Engineer: This site on a bacterial phosphoesterase mixes aromatic rings with amides and charges of both signs, so a binder has to cover greasy surface while giving the polar groups beside it partners in place of water.

The target is: MAIASLPDTFAVRAWRRDGGRDALPPRRSSAVRIGIVSDIHADADALARVFDEMPAVDEILCAGDAVSEYEFCSETVALLAERGVHCIQGNHEAVLFGGGNPNFLDKCRREHSAESLAFLADAPATREFDFAGVRVLLTHTGLGEDEYIRPGSPRLRAFATLPYDMVCFGHTHVPFVHQAGNVTVINPGSCSQPRPPERTGTYATFDTETRQGVIHRLGER

The starting minibinder is: MVEEYIIKFFEKFSKAKNIKEGQEVTKKMLREIDDKRPDLDFDIFYQFLLQILSILFKLEEAQ

Predicted complex (target, then binder):
């Protein structure tokens, strides 16, 4: 897939938080429904299943680890690009494109298009959005590098001090929704590699009007 | 225990019939230990698996 053929929604819609001259105006109060997926780990079938089962949403975010430093999947990238998913790098992409497994990266460059690799290689470590006045942080580990934040962690209280209304992250493959003061914290889990007690892949949705996050389990309609 | 994962890996790896099967066994083990859970110390074994896989990709290229 050539970059020129990607839909306009593929381009990162990053809003500056500082309110400077290049900041886009606040969105009007129309509701935006957000789909959230993470830690796909090159499983295109699992991702396709998420897209088949996900209710109608306006935007989709991926909190990283779409692939890894030992497994790459162009079909996964194509699915993300076709749906205009806003992606960040997780720890696995950072290792892959940072040269932590150079023989595998060389293999990827021979076997996959430059466009497919660039889709993830050029993704930033975090993204910030303003969806209908709701400030969103998309990040992989939550509060900082090497964090492993599970449900019930005392670290969850720290999210309340962040200048966001919703923070979504991944990494742990354990889905949850937590309210930290006025901040809704969401981990969608992994659509492909659930961790106990989860038995199936998961994803999440978030509604900017109600500020409600919901965890969805694949195969439960 | 990391030892049971090491034993499992070598039992399966020893049965691989070609370079590609060796890659798949190694990837599967990497996927099984892929989250860096604080309650499991897999770092050395994980890096070993990445090195094994790296070698197998180089050997495949040389075919």
């Amino acid at each position: 897939m050539a970059i020129a053929s990607l839909p306009d929604t593929f381009a990162v819609r990053a809003w500056r938080r500082d309110g400077g001259r290049d900041a886009l105006p606040p969105r009007r109060s129309s509701a935006v429904r957000i789909g959230i997926v993470s830690d796909i780990h090159a499983d295109a079938d699992a991702l396709a299943r998420v897209f088949d089962e996900m209710p109608a949403v306006d935007e989709i975010l991926c909190a990283g680890d779409a692939v890894s430093e030992y497994e790459f999947c162009s079909e996964t990238v194509a699915l993300l690009a076709e749906r205009g998913v806003h992606c960040i790098q997780g720890n696995h992409e950072a290792v892959l494109f940072g040269g932590g497994n150079p023989n595998f990266l060389d293999k990827c460059r021979r076997e996959h298009s430059a466009e497919s690799l660039a889709f993830l290689a050029d993704a930033p470590a975090t993204r910030e959005f303003d969806f209908a006045g709701v400030r969103v942080l998309l990040t992989h580990t939550g509060l900082g590098e090497d964090e492993y934040i599970r449900p019930g962690s005392p670290r969850l209280r720290a999210f309340a001090t962040l200048p966001y209304d919703m923070v979504c992250f991944g990494h742990t493959h354990v889905p949850f929704v937590h309210q930290a003061g006025n901040v809704t914290v969401i981990n969608p889990g992994s659509c492909s590699q659930p961790r106990p007690p989860e038995r199936t892949g998961t994803y999440a949705t978030f509604d900017t009007e109600t500020r409600q996050g919901v965890i969805h389990r694949l195969g439960e309609r | 225990m990391v030892e049971e994962y090491i034993i499992k890996f070598f039992e399966k790896f020893s049965k691989a019939k070609n370079i590609k099967e060796g890659q798949e066994v190694t990837k599967k083990m990497l996927r099984e230990i892929d989250d860096k859970r604080p309650d499991l110390d897999f770092d050395i074994f994980y890096q070993f698996l990445l090195q094994i896989l790296s070698i197998l990709f180089k050997l495949e290229e040389a075919q």

Analyst: Every structure and outcome here is a prediction, and none rests on measurement. The binder's second helix lies against the target's Y70, E71, H92 and R195, while its third runs past target E69 toward the helix bearing N103, F104, K107 and R110.

Engineer: Take D34A. The binder's D34, on helix 2, hydrogen-bonds to target H41, Y70 and H92. Do you tag the mutant better, worse or a tie?

Analyst: A predicted tie, so the starting design remains the current lead. Alanine loses those bonds and only grazes target R195. The binder shifts, bringing its K20 near the like charge of target K107. The contacts don't explain why this costs so little.

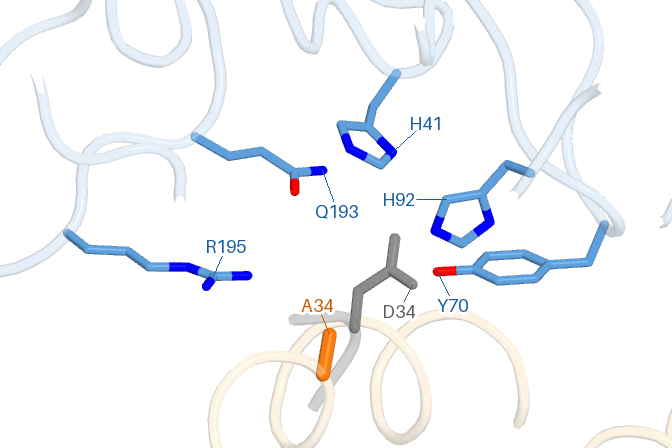
D34A, with the old side chain in gray, the new one in orange, and target H41, Y70, H92 and R195 in blue. Dashes in these pictures mark polar contacts in a single prediction; the description keeps to bonds found in a majority of the models.

Engineer: In the binder, L30 on helix 2 rests against target Y70, and loop residue P38 against target Y148. Would I regret ordering L30Y/P38I?

Analyst: Probably; predicted binding gets worse. No reliable docking emerges. Tyrosine may crowd target Y70, or losing proline may loosen the loop, but the effects can't be separated.

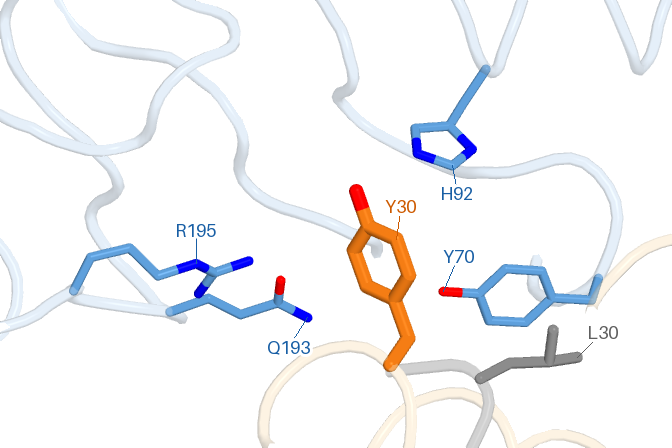
L30Y overlaid on the earlier pose, near target Y70, H92, Q193 and R195.

Engineer: E60, on binder helix 3, forms a salt bridge with target K107. Is binding enhanced by E60K?

Analyst: No, it is predicted to diminish, and the binder's placement becomes uncertain. The likely cause is that lysine facing lysine turns attraction into repulsion.

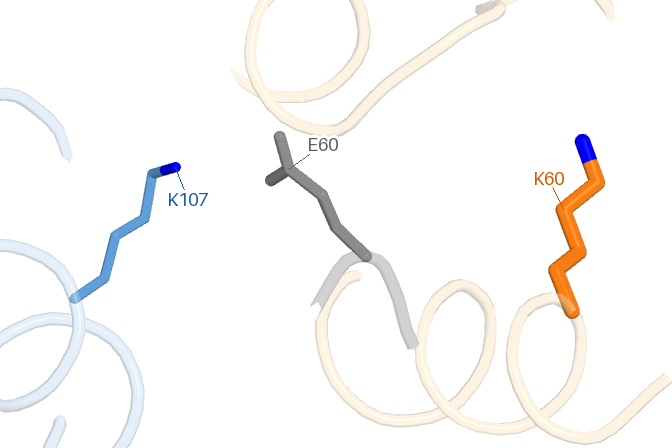
E60K overlaid on the earlier pose, beside target K107.

Engineer: Binder R37, on helix 2, just brushes target Y148, and binder Y46, on helix 3, skims target E69, Y70 and H92. How do you tag R37K/Y46F?

Analyst: Worse, by prediction, with no dependable bound arrangement. Both mutations are conservative, yet each gives up hydrogen-bonding options, through the guanidinium or the hydroxyl. Either loss could matter.

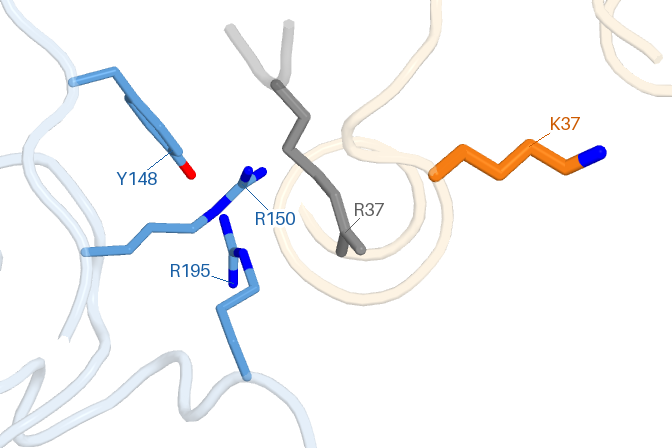
R37K placed on the earlier pose, with target Y148, R150 and R195.

Engineer: R31, on binder helix 2, lies along target Y70 and pairs with the charge of target E71. Is R31E an order I'd regret?

Analyst: Probably; computed binding weakens, and no clear complex forms. Glutamate presumably repels target E71, and its shorter chain would cover less of the neighbouring ring.

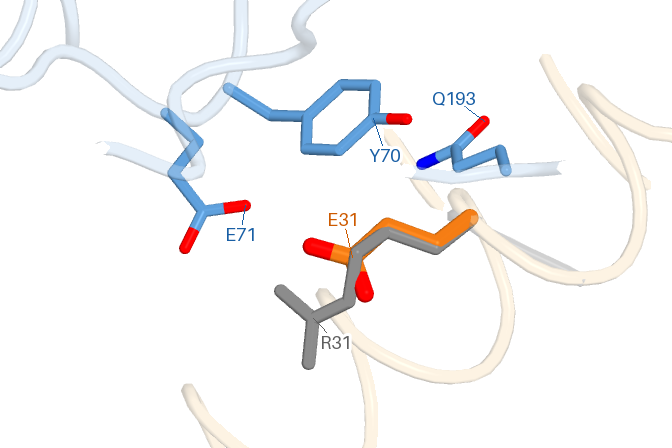
R31E placed on the earlier pose, with target Y70, E71 and Q193.

Engineer: On the same helix, K27 lightly touches target Y70 and E71, while L30 leans on that tyrosine. Does K27H/L30W enhance binding?

Analyst: No, modelled binding is diminished, and the pose is unresolved. Tryptophan may be too bulky for the leucine's space, though histidine also removes most of a positive charge near target E71.

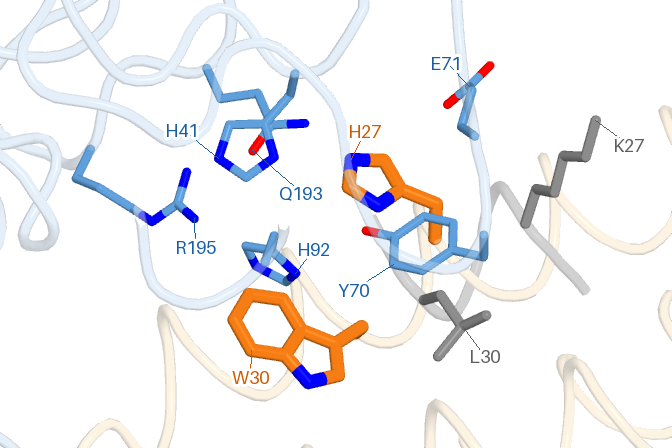
K27H/L30W superimposed on the earlier pose, near target H41, Y70, E71 and H92.

Engineer: R37T changes only the binder arginine that brushes target Y148. Better, worse or tie?

Analyst: Worse in the prediction, without a trustworthy placement. So light a contact doesn't explain that. Threonine's branch next to the backbone suits helices poorly, which might contribute, but with R37K/Y46F also worse, arginine itself may matter.

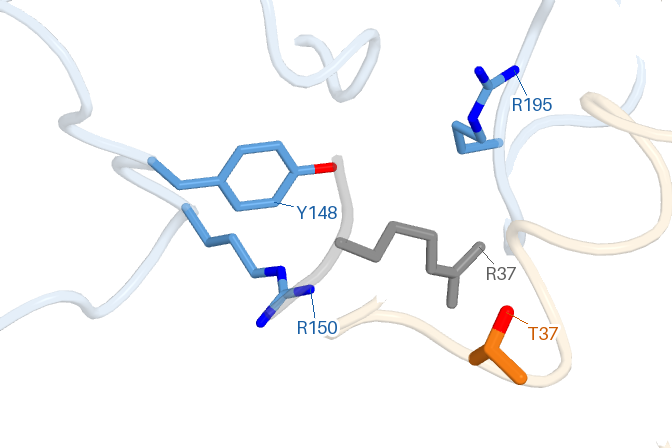
R37T superimposed on the earlier pose, near target Y148, R150 and R195.

Engineer: Binder R31 meets target Y70 and E71, and binder E61, on helix 3, lies against target R110 in a salt bridge. Would I regret R31N/E61W?

Analyst: Probably; binding is expected to worsen, and the docking is uncertain. Removing charge pairs on both helices is a plausible cause, though neither mutation can be blamed alone.

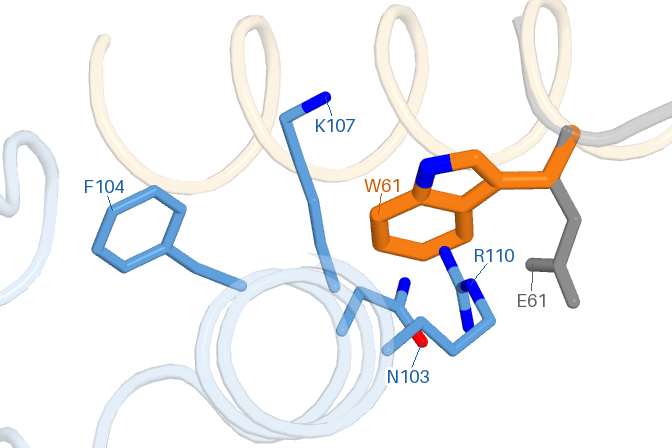
E61W overlaid on the earlier pose, with target N103, F104, K107 and R110.

Engineer: L49, on binder helix 3, has no steady contact with the target. Is binding enhanced by L49V?

Analyst: Yes, greatly enhanced in the prediction, and this mutant becomes the current lead. Valine makes no lasting contact either, but other residues adjust. Binder D34 gains a salt bridge to target R195 and loses its hydrogen bond to target Y70. Binder Y46 now hydrogen-bonds to target E69, and binder S54 to target N101. My inference is that the smaller side chain alters the binder's own packing and seats its helices better.

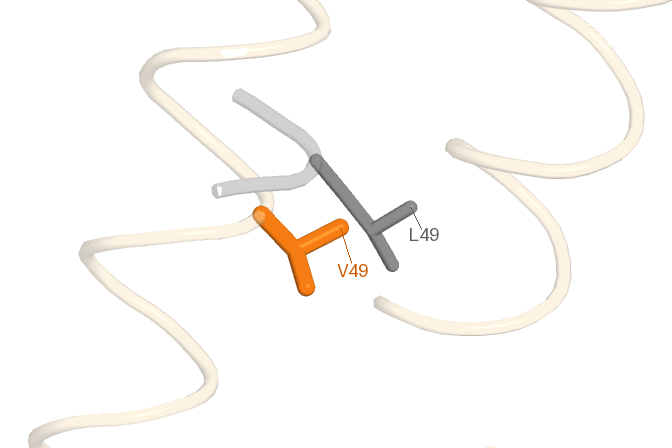
L49V, with no target residue close enough to be drawn.

Engineer: Its neighbour L50 sits against target E69. Which tag does L50M get?

Analyst: Worse, by a large predicted margin, with no convincing pose. Methionine is also hydrophobic, so the position seems to need leucine's particular shape, which a longer, more flexible chain may not reproduce.

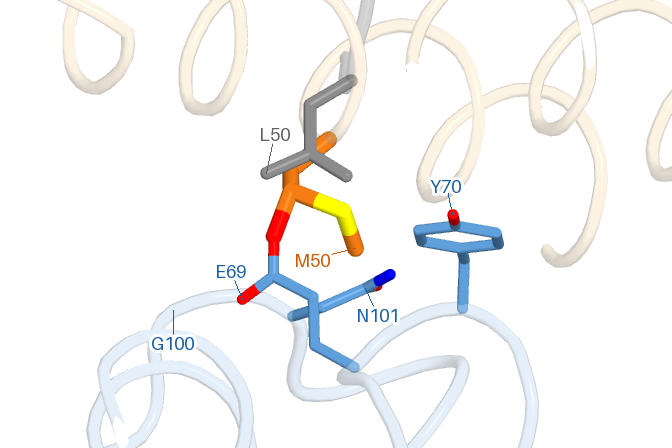
L50M placed on the earlier pose, with target E69, Y70, G100 and N101.

Engineer: In the current lead, F57 on helix 3 nestles against target Y70, F104 and K107. Would I regret ordering F57Y?

Analyst: No, it improves predicted binding and is carried forward. The ring keeps target F104 and K107 and exchanges Y70 for N103, while binder L50 picks up target N101. A hydroxyl may suit this partly polar patch, or simply nudge the ring.

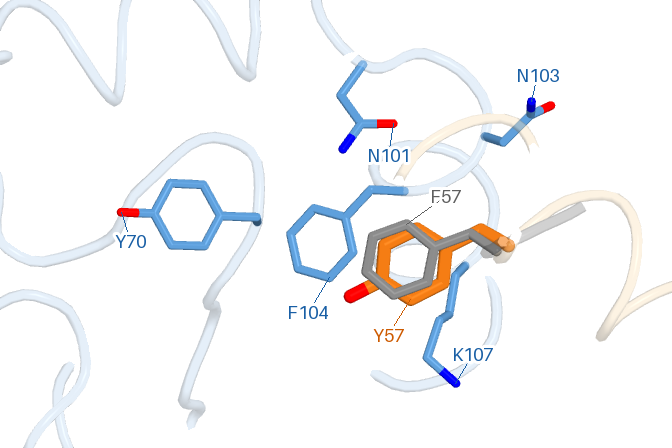
F57Y among target Y70, N101, N103, F104 and K107.

Engineer: Binder D34 now has a hydrogen bond to target H92 and a salt bridge to target R195. Does D34E enhance binding?

Analyst: No, computed binding is essentially unaltered, so aspartate stays. Glutamate keeps the bond to target H92, and binder D35 takes over the bridge to R195. The adjacent acid apparently compensates.

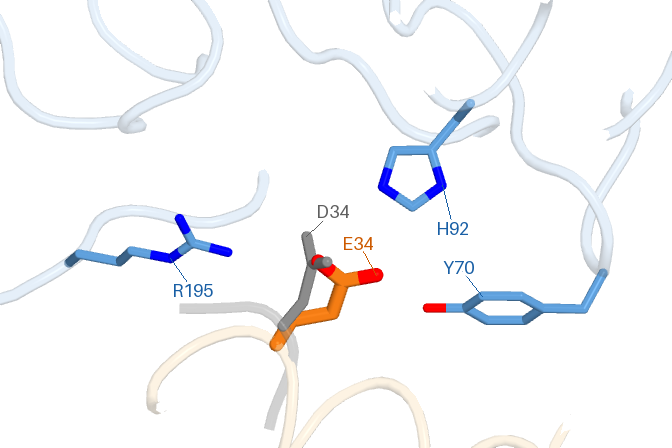
D34E beside target Y70, H92 and R195.

Engineer: Binder L30 still rests on target Y70. Tag L30F: better, worse or tie?

Analyst: Far worse, as modelled, and no reliable complex emerges. This time an aromatic ring at position 30 is the only change. It probably crowds target Y70, which also fits the mutants carrying tyrosine and tryptophan there.

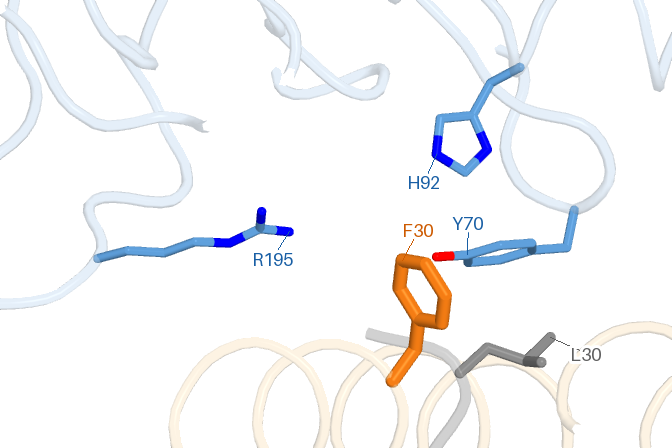
L30F superimposed on the earlier pose, near target Y70, H92 and R195.

Engineer: Binder P38 touches target Y148. S54, on binder helix 3, hydrogen-bonds to target N101 and N103, with a backbone bond to N103 too. Would I regret P38Q/S54N?

Analyst: No, predicted binding improves, and both mutations join the current lead. Glutamine still lies against target Y148. Asparagine fits against target N101, P102 and N103, giving up the hydrogen bond to N101 but bonding to both the side chain and backbone of N103. Its longer amide can donate and accept, which plausibly helps, but the gain belongs to the pair.

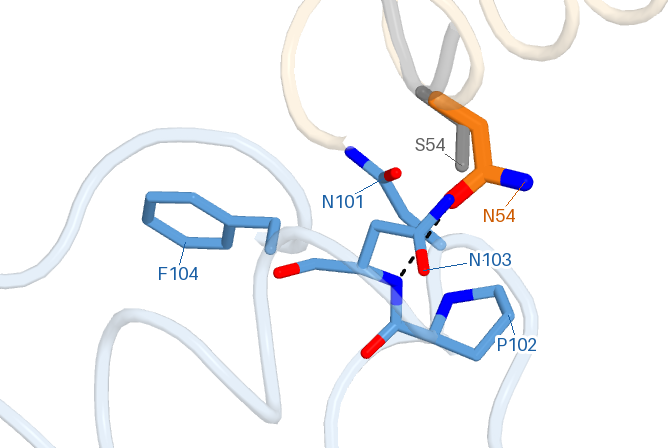
S54N beside target N101, P102, N103 and F104.

Engineer: Binder L50 now contacts target E69 and N101. Is binding enhanced by L50T?

Analyst: No, it is sharply diminished in the prediction. Threonine hardly reaches target N101, and binder N54 loses its contact with target P102 and a hydrogen bond to N103. New contacts don't make up for it: binder Y46 settles against target E69, while binder N54 and Y57 bond to the backbones of target F104 and Y70, respectively. Threonine probably underfills a space that methionine also fits poorly.

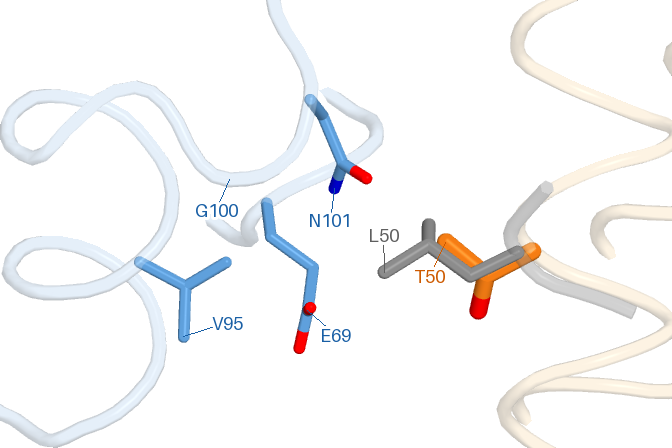
L50T with target E69, V95, G100 and N101.

Engineer: Binder L30 leans on target Y70, and binder Y57 on target N103, F104 and K107. What tag goes on L30F/Y57F?

Analyst: Worse, with a large predicted loss and no credible docking. L30F does similar damage alone, so it could account for this.

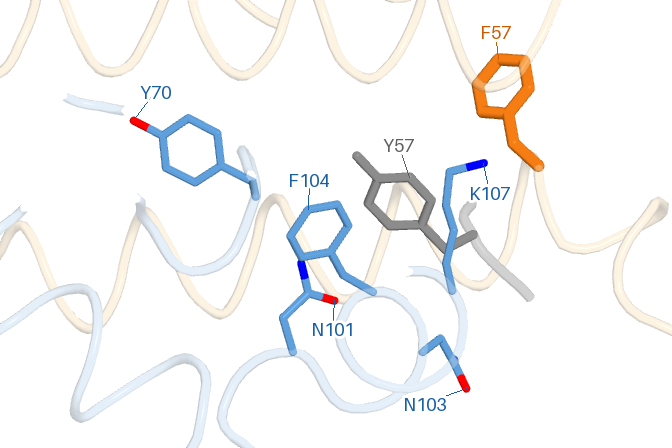
Y57F from the double mutant, overlaid on the earlier pose near target Y70, N103, F104 and K107.

Engineer: And Y57F alone, changing that ring against target N103, F104 and K107? Would I regret it?

Analyst: Not really; predicted binding is about unchanged, and the current lead keeps tyrosine. Phenylalanine touches the same residues, which points to L30F as the problem in the double mutant. The hydroxyl's earlier benefit may depend on context, since P38Q/S54N is now present.

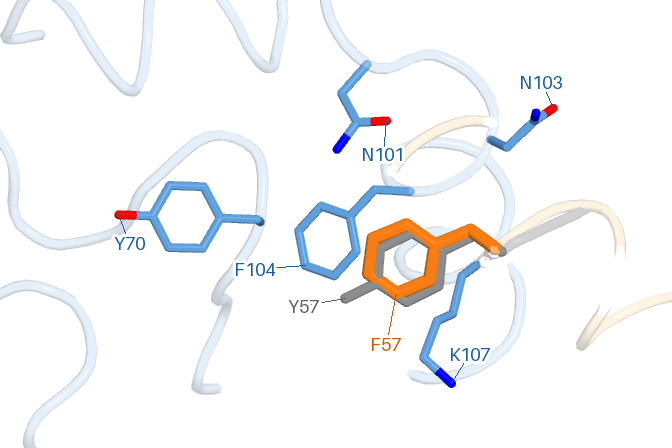
Y57F among target Y70, N101, N103, F104 and K107.

Engineer: Which design is best overall?

Analyst: P38Q/L49V/S54N/F57Y, which has a confidently modelled interface and is predicted to bind far better than the start.

Its sequence is: MVEEYIIKFFEKFSKAKNIKEGQEVTKKMLREIDDKRQDLDFDIFYQFVLQILNILYKLEEAQ

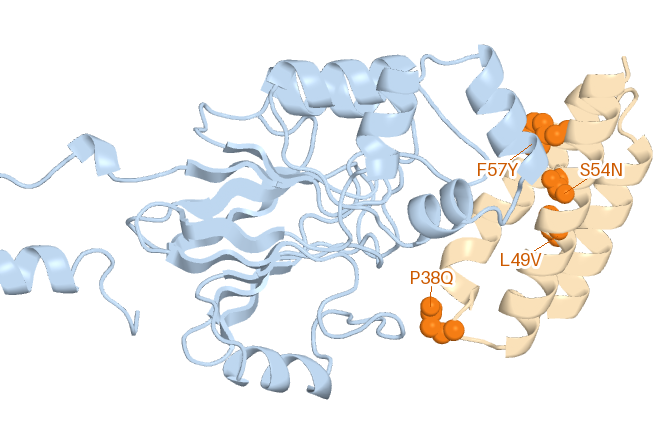
The final complex, with the target in pale blue, the binder in pale orange and the P38Q/L49V/S54N/F57Y side chains as orange spheres.

Engineer: So what does this target want from a binder?

Analyst: The predictions favor aliphatic cover for target Y70, supplied by binder K27, L30, R31 and L53, and a leucine at binder position 50 against target E69 and N101. Beside it they favor valine at 49, which gives a large gain without steady target contact. Position 57 suits an aromatic ring against target N103, F104 and K107, with tyrosine and phenylalanine about equal in the final setting. Asparagine at 54, bonding to target N103, is favored together with glutamine at 38 against target Y148.

Around these, they favor matched polar groups: binder R31 with target E71, binder Y46 with target E69, and binder E60 and E61 with target K107 and R110. Binder D34 reaches target H92 and R195, but tolerates alanine or glutamate. They argue against aromatic rings at 30, methionine or threonine at 50, threonine at 37, and reversed charges at 31 or 60.